The target was a bacterial lactoylglutathione lyase, with this sequence: MRILHTMLRVGDLDKSIDFYVNRLGMNLLRKKDYPHGKFTLAFVGYGSEKENAAIELTYNWDKKSKDYELGDKFGHIAIGVKDIHLICQGLENNGCKVTTKPKMMKNSKTVLAFVEDPDGYKIELIERD

The starting design was a minibinder of 91 residues: SRAEMRKMMKKIFKMMMKLKKEAKEGKLTREGLKEILRAMIKLAEAMKGEKAKAVKREVEAVLKSGKGSKEEILKKANDLLNKLLQVLQNQ

Predicted starting complex, target first:
């Protein structure tokens, strides 16, 4: 058993693809329109869906980000990165929201940060070698 | 070394932030754009692999052509800098 994907409802699919692909270095794996349901699916990730989990971006054609409730039960998705200070600087340089700047955990050598995607979904960045 | 590439990247980010501020103030110059493009070429030369070489060629093409407005060149430079950051992730 493995996680195939995590699905996020998004208000602006092009902005979400730009964030995950161009800011976080994912690939656009597939994208398809479903006119019967009036939605588009895009899958982003770092490798083949055959072996790696993906993020499924769901764009409902008649909805904006403001039409969704984020809530407080869902936490975040975590992404392992190298050079976490550079990644966060790159995100800030492109107008992305870094909600927690890179910091060392009190009882760990782990450095982490938090950022938001275009819809306010929380992304944890964890520095990994 | 990776440490040298990090230092070069940090410097280029500072240059990019300065150019974006100058663009907002109507002070963006083609010389400032050429300066950051040359710095990006040096960074790409310090990197390994075909992806780094491909980004280097794209930066050289922008520098050589000079085509487009200063704002269009700044956007291209920013997009190429983000590609270099992703190449550094995979070094």

The site centred on a target helix carrying Leu86, Ile87, Gln89, Gly90, Asn93 and Asn94. Beside it lay a target loop with the charged pair Lys82 and Asp83, and a separate stretch around Arg23 and Gly25. The binder approached with its first and fourth helices. Nothing here rests on measurement, as every structure and outcome was computed.

The first step was L81K, in the fourth helix, and the predicted verdict was reduced binding. The binder's Leu81 had made no lasting contact with the target, whereas lysine hydrogen-bonded to target Asn93 and Asn94 and lay against the former. Target Asn93 also gained a backbone hydrogen bond with binder Phe13 but lost its bond to binder Asn78. The new polar contacts may not have repaid that loss and the cost of putting a charge in place of leucine. The starting design remained the current lead.

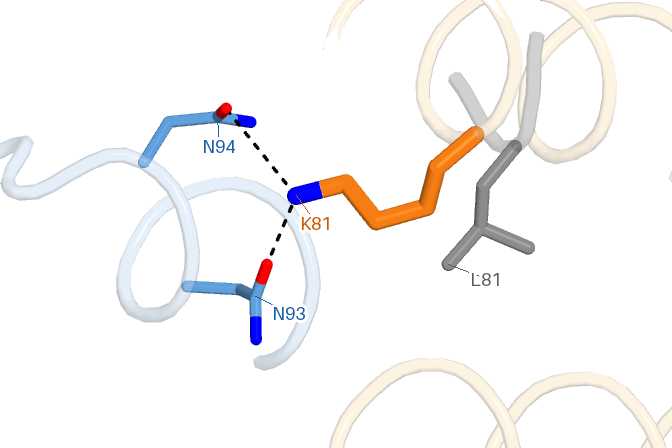
L81K beside target Asn93 and Asn94, with the old side chain in gray, the new one in orange and the target's residues in blue. In every panel, a dashed line is a polar contact in that particular model; the description keeps to bonds found in a majority of the models.

Next came M17K, in the first helix; relative to the current lead, modelled binding was about unchanged. Methionine had only grazed target Asn93, and lysine found no steady partner, so there was apparently little to lose or gain. The replacement was not kept.

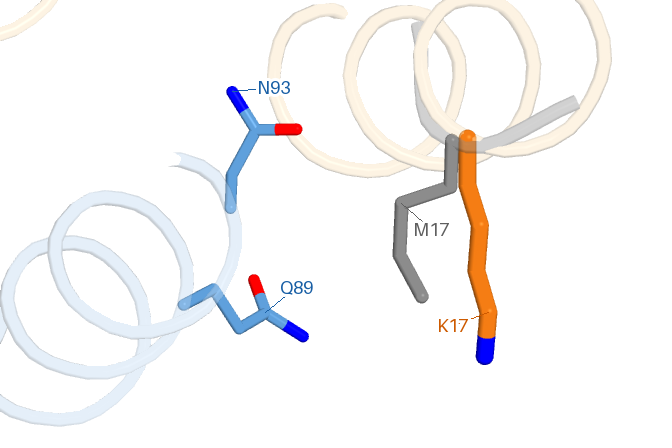
M17K, shown with target Gln89 and Asn93.

When L85E was applied to the fourth helix, predicted binding fell steeply. The binder's Leu85 had rested on target Leu86 and Ile87, while glutamate only brushed these residues and Gly90. Binder Arg2, Arg6 and Gln86 each lost a contact, including the Arg2 salt bridge, although binder Phe13 and Asn82 picked up new ones. A carboxylate is costly to strip of water, and this hydrophobic patch probably offered nothing in return. Leucine stayed.

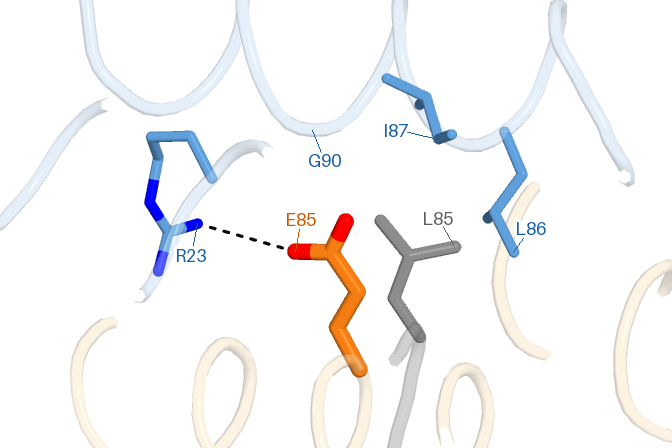
L85E among target Arg23, Leu86, Ile87 and Gly90.

Making Q86S, one residue further along, was expected to compromise binding. The binder's Gln86 had hydrogen-bonded to the backbone of target Arg23 and leaned on Gly25. Serine kept only a faint touch on target Gly25, presumably being too short to span the gap, and was set aside.

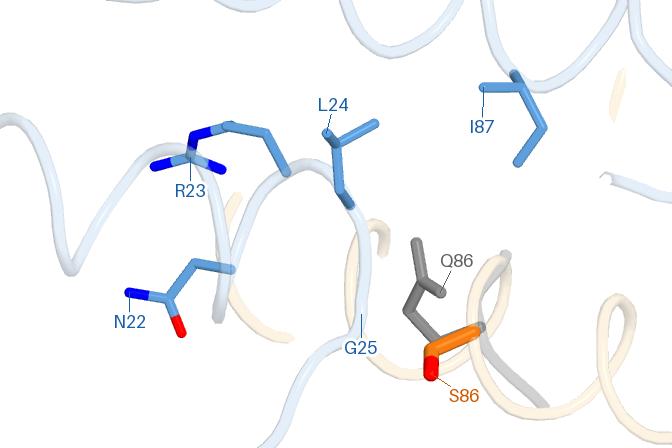
Q86S facing target Asn22, Arg23, Leu24, Gly25 and Ile87.

The R2N variant's affinity was estimated to be lower than that of the current lead. At the start of the first helix, binder Arg2 had formed a salt bridge with target Asp83 and lain against target Lys82, despite their like charges. The shorter asparagine held neither, and binder Asn78 also lost its bond to target Asn93. Relief from repulsion seemingly did not make up for letting go of the loop, and arginine was retained.

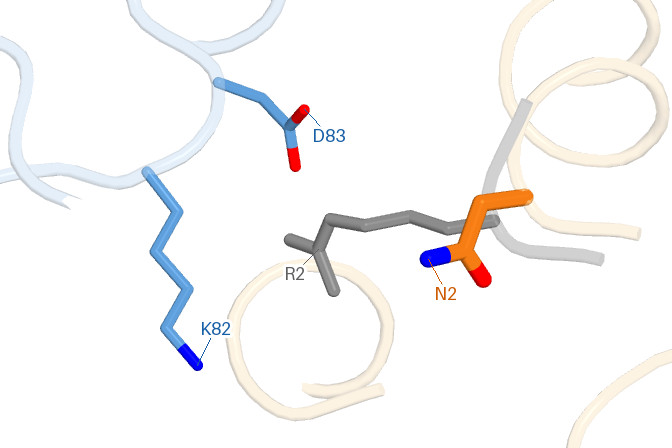
R2N next to target Lys82 and Asp83.

The computed verdict on Q86F was improved binding. Phenylalanine gave up glutamine's hydrogen bond to the target Arg23 backbone, but its ring spread across target Asn22, Arg23, Leu24 and Gly25. Covering this stretch with a nonpolar group appeared to outweigh both that bond and another, lost between binder Asn78 and target Asn93. The Q86F design became the current lead.

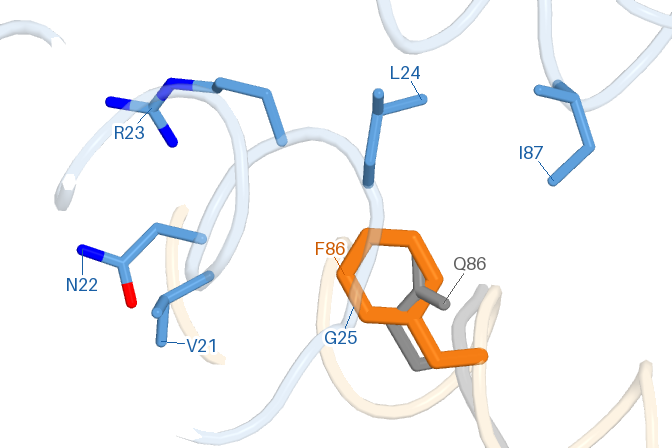
Q86F with target Val21 through Gly25 and Ile87.

The following step was R6M, in the first helix; against the new lead, predicted binding deteriorated. The binder's Arg6 had touched target Asp83 and Leu86 and formed a salt bridge with the aspartate. Methionine still met target Asp83 but lost the charge pairing and the leucine contact, which probably explained the decline. Arginine stayed.

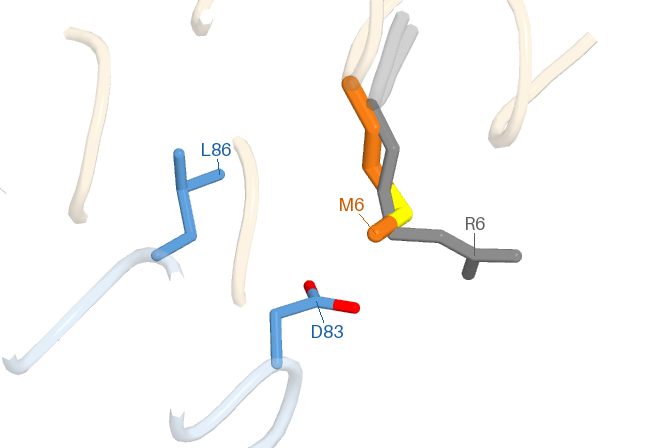
R6M alongside target Asp83 and Leu86.

With M17R applied, modelled binding stayed roughly flat. In the current lead, binder Met17 lay against target Asn93, and arginine did the same without adding a hydrogen bond. Together with the earlier lysine, this suggested a peripheral position that accepted a long, positively charged side chain without profiting from it. Methionine was kept.

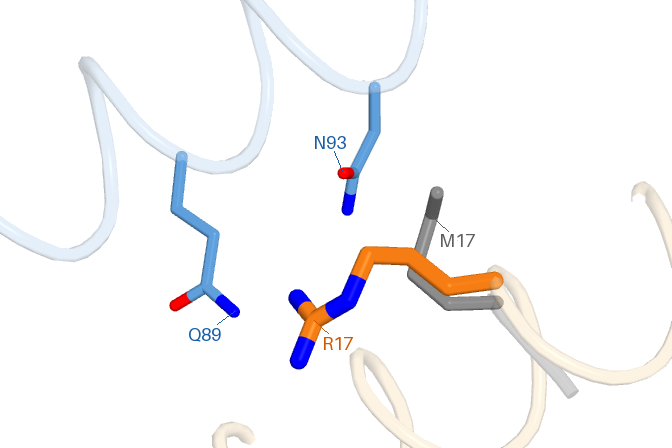
M17R near target Gln89 and Asn93.

Making F86L was expected to leave binding essentially untouched. Leucine maintained the binder's contact with target Leu24 and Gly25 but no longer reached Asn22 or Arg23. The benefit at this position therefore seemed to come from nonpolar contact with the first two, with no need for an aromatic ring. The current lead kept its phenylalanine.

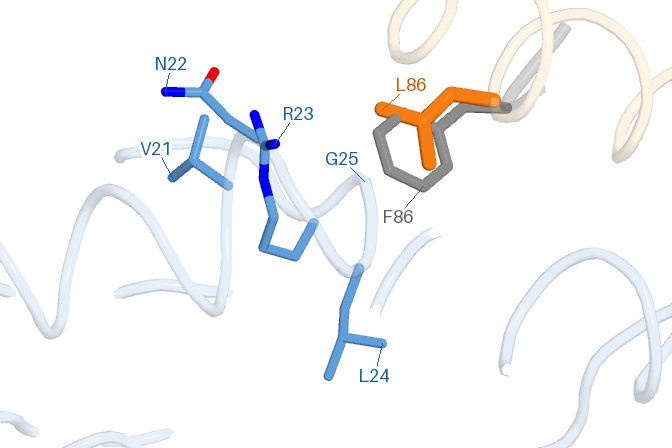
F86L opposite target Val21 through Gly25.

The F86N variant's affinity was estimated to fall below that of the current lead. Of the target stretch that phenylalanine had covered, asparagine met only Gly25, and binder Arg6 also stopped packing against target Asp83. Asparagine is close to leucine in size, so its polarity was the likelier cause. It was not adopted.

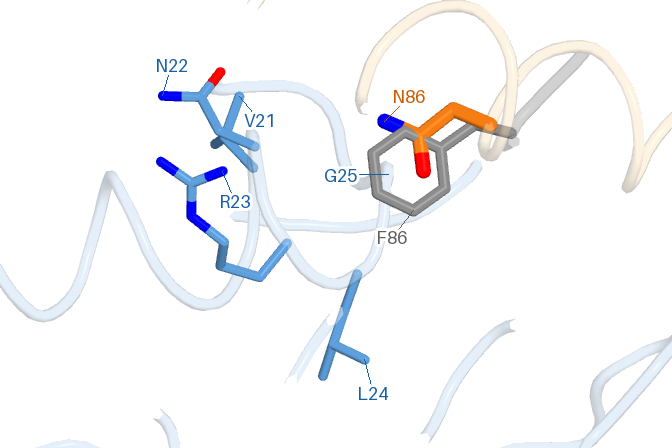
F86N, shown with target Val21 through Gly25.

For L80F, in the fourth helix, the predicted verdict was stronger binding. Neither leucine nor phenylalanine made steady contact with the target, so direct contacts did not explain the gain. Elsewhere, binder Lys20 and Asn78 gained hydrogen bonds to target Asn93, while binder Lys10 eased away from target Leu86 and binder Met17 from target Asn93. The larger side chain may have adjusted how the binder's helices sat together. The current lead now carried L80F/Q86F.

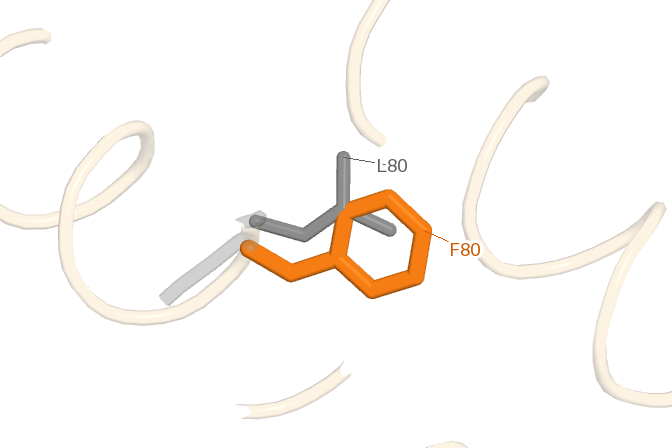
L80F, with no target residue close enough to be drawn.

Then came E45N, in the second helix; computed binding held at about the level of the current lead. Neither side chain engaged the target, consistent with a position away from the interface where removing a charge mattered little. The replacement was not carried forward.

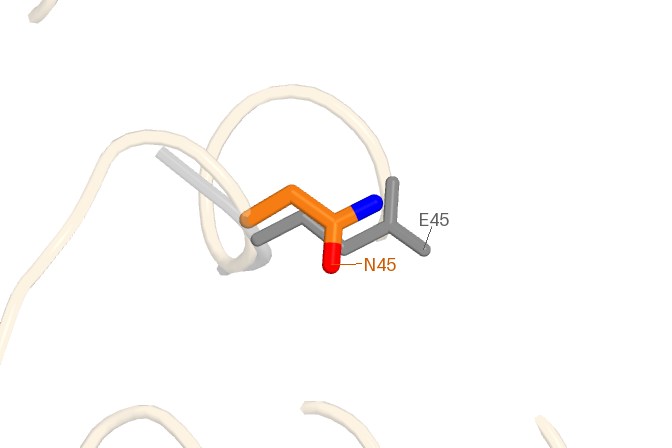
E45N, with no target residue near enough to appear.

When K10L was applied to the first helix, predicted binding went down. The binder's Lys10 had only skimmed target Leu86, whereas leucine settled against it, and binder Phe13 gained contact with target Asn93. These added contacts did not account for the result, though a partly exposed position might simply have suited a charged residue better. Lysine stayed.

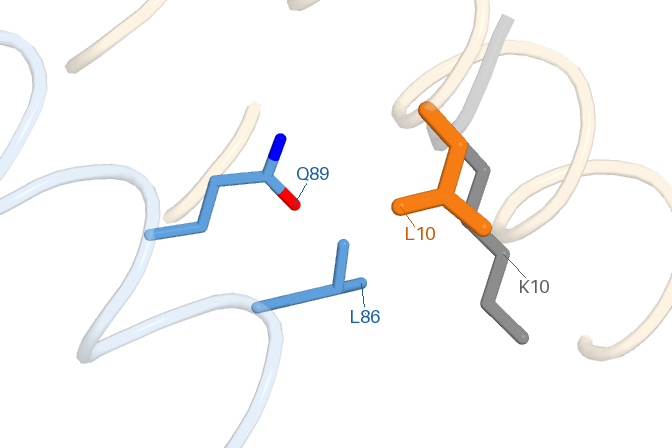
K10L beside target Leu86 and Gln89.

Making R2Y was expected to leave binding much as it was. Tyrosine still lay against target Lys82, now without a like charge, and exchanged the salt bridge to target Asp83 for a hydrogen bond. Set beside the asparagine result, this implied that reaching both loop residues mattered more than carrying a positive charge. The binder retained Arg2.

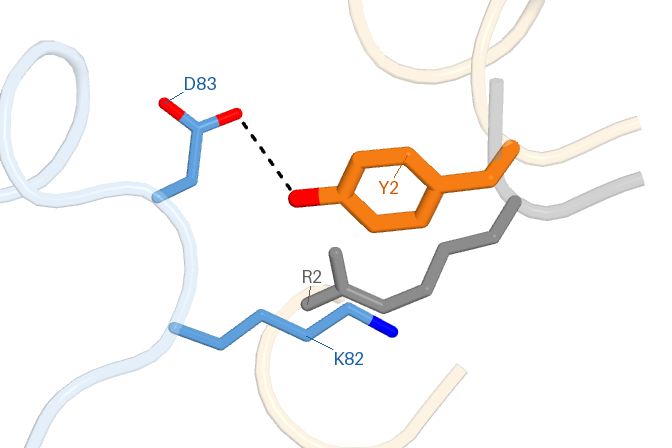
R2Y with target Lys82 and Asp83.

The Q89V variant's estimated affinity was lower than the current lead's. Near the end of the fourth helix, binder Gln89 had touched target Lys82 and Ile87 and hydrogen-bonded to the Lys82 backbone. Valine preserved both touches, but its side chain could not form the bond. Binder Arg2 also slipped off target Lys82, and binder Leu85 off target Ile87. New contacts from binder Lys10, Phe13 and Phe86 apparently did not compensate, and glutamine was kept.

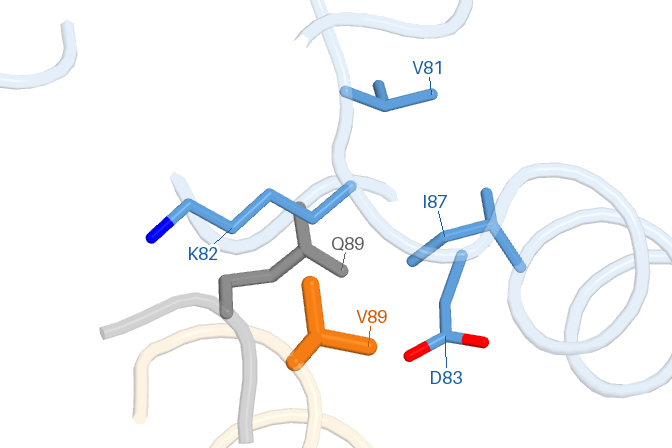
Q89V among target Val81, Lys82, Asp83 and Ile87.

The modelled verdict on F13Y, in the first helix, was weaker binding. The binder's Phe13 had lain across target Leu86, Gln89 and Gly90, where glycine's lack of a side chain leaves room for a ring. Tyrosine kept these contacts and extended to target Asn93, yet gained no hydrogen bond to the target. Partly burying an unpaired hydroxyl was one possible cost. Phenylalanine remained.

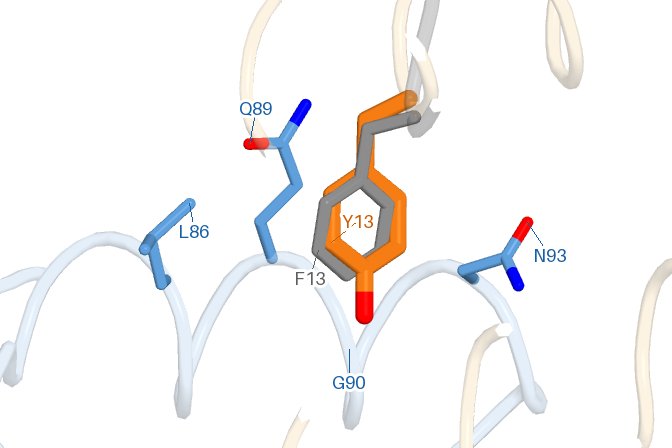
F13Y over target Leu86, Gln89, Gly90 and Asn93.

Another step tried F86I; relative to the current lead, predicted binding was little changed. Like leucine, isoleucine rested on target Leu24 and Gly25 without reaching Asn22 or Arg23. This supported the reading that a sizeable hydrophobic side chain sufficed, whatever its exact shape. The binder kept Phe86.

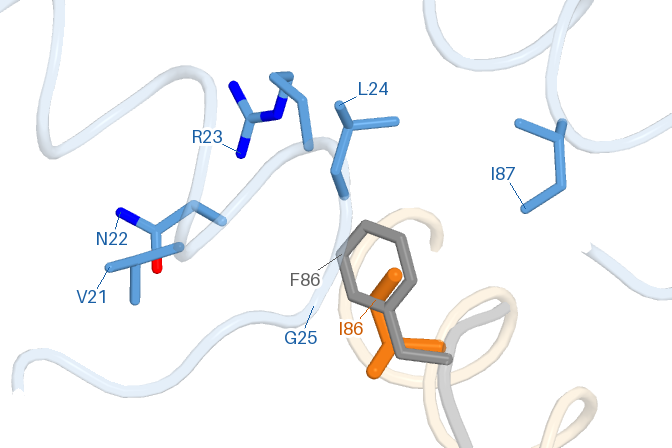
F86I facing target Val21 through Gly25 and Ile87.

With Q89M applied, computed binding dropped sharply. Methionine lost glutamine's hold on target Lys82, including the backbone hydrogen bond, and lay instead against target Asp83, Leu86 and Ile87. Binder Arg2 stopped packing against target Lys82 and binder Phe86 left target Asn22, although binder Phe13 reached target Asn93. As with valine, the missing hydrogen bond was a likely cause, and placing a nonpolar group against an aspartate may have added to the penalty. The replacement was discarded.

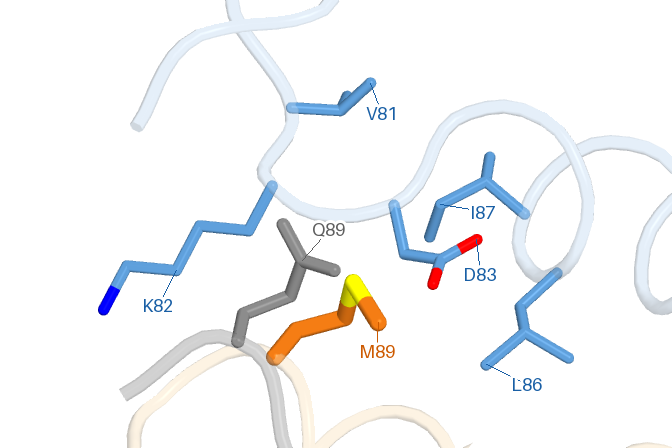
Q89M next to target Val81, Lys82, Asp83, Leu86 and Ile87.

The best design overall was L80F/Q86F, which had a confidently modelled interface and was predicted to bind far better than the start: SRAEMRKMMKKIFKMMMKLKKEAKEGKLTREGLKEILRAMIKLAEAMKGEKAKAVKREVEAVLKSGKGSKEEILKKANDFLNKLLFVLQNQ

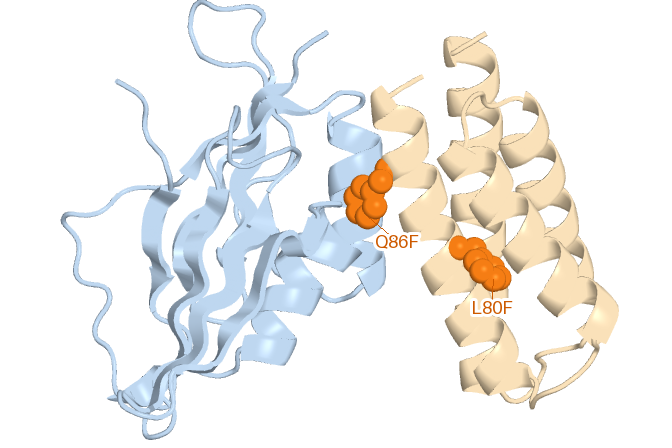
The whole final complex, with the target in pale blue, the binder in pale orange and the L80F/Q86F side chains as orange spheres.

The predictions favored a hydrophobic centre with polar contacts at either end. In the centre, binder Met9, Phe13 and Leu85 covered the target helix around Leu86, Ile87 and Gly90. Next to them, binder position 86 did best with a sizeable nonpolar side chain on target Leu24 and Gly25, with phenylalanine, leucine and isoleucine serving about equally. At the target's Lys82 and Asp83 loop, the preferred binder residues were Gln89 for its bond to the backbone, Arg6 for its salt bridge, and a long, hydrogen-bonding side chain such as arginine or tyrosine at position 2. At the other end, binder Lys20, Asn78 and Asn82 supplied hydrogen bonds to the target's Asn93 and Asn94 pair, though these binder residues, like Met9, were never varied. Phenylalanine was favored at binder position 80, probably for an indirect reason.

The models argued most strongly against glutamate at binder position 85 and methionine at 89. They also disfavored valine at 89, short polar residues at 2 and 86, methionine at 6, leucine at 10, tyrosine at 13 and lysine at 81. Those last three all added contacts with the target, so extra contact alone was a poor guide to predicted binding.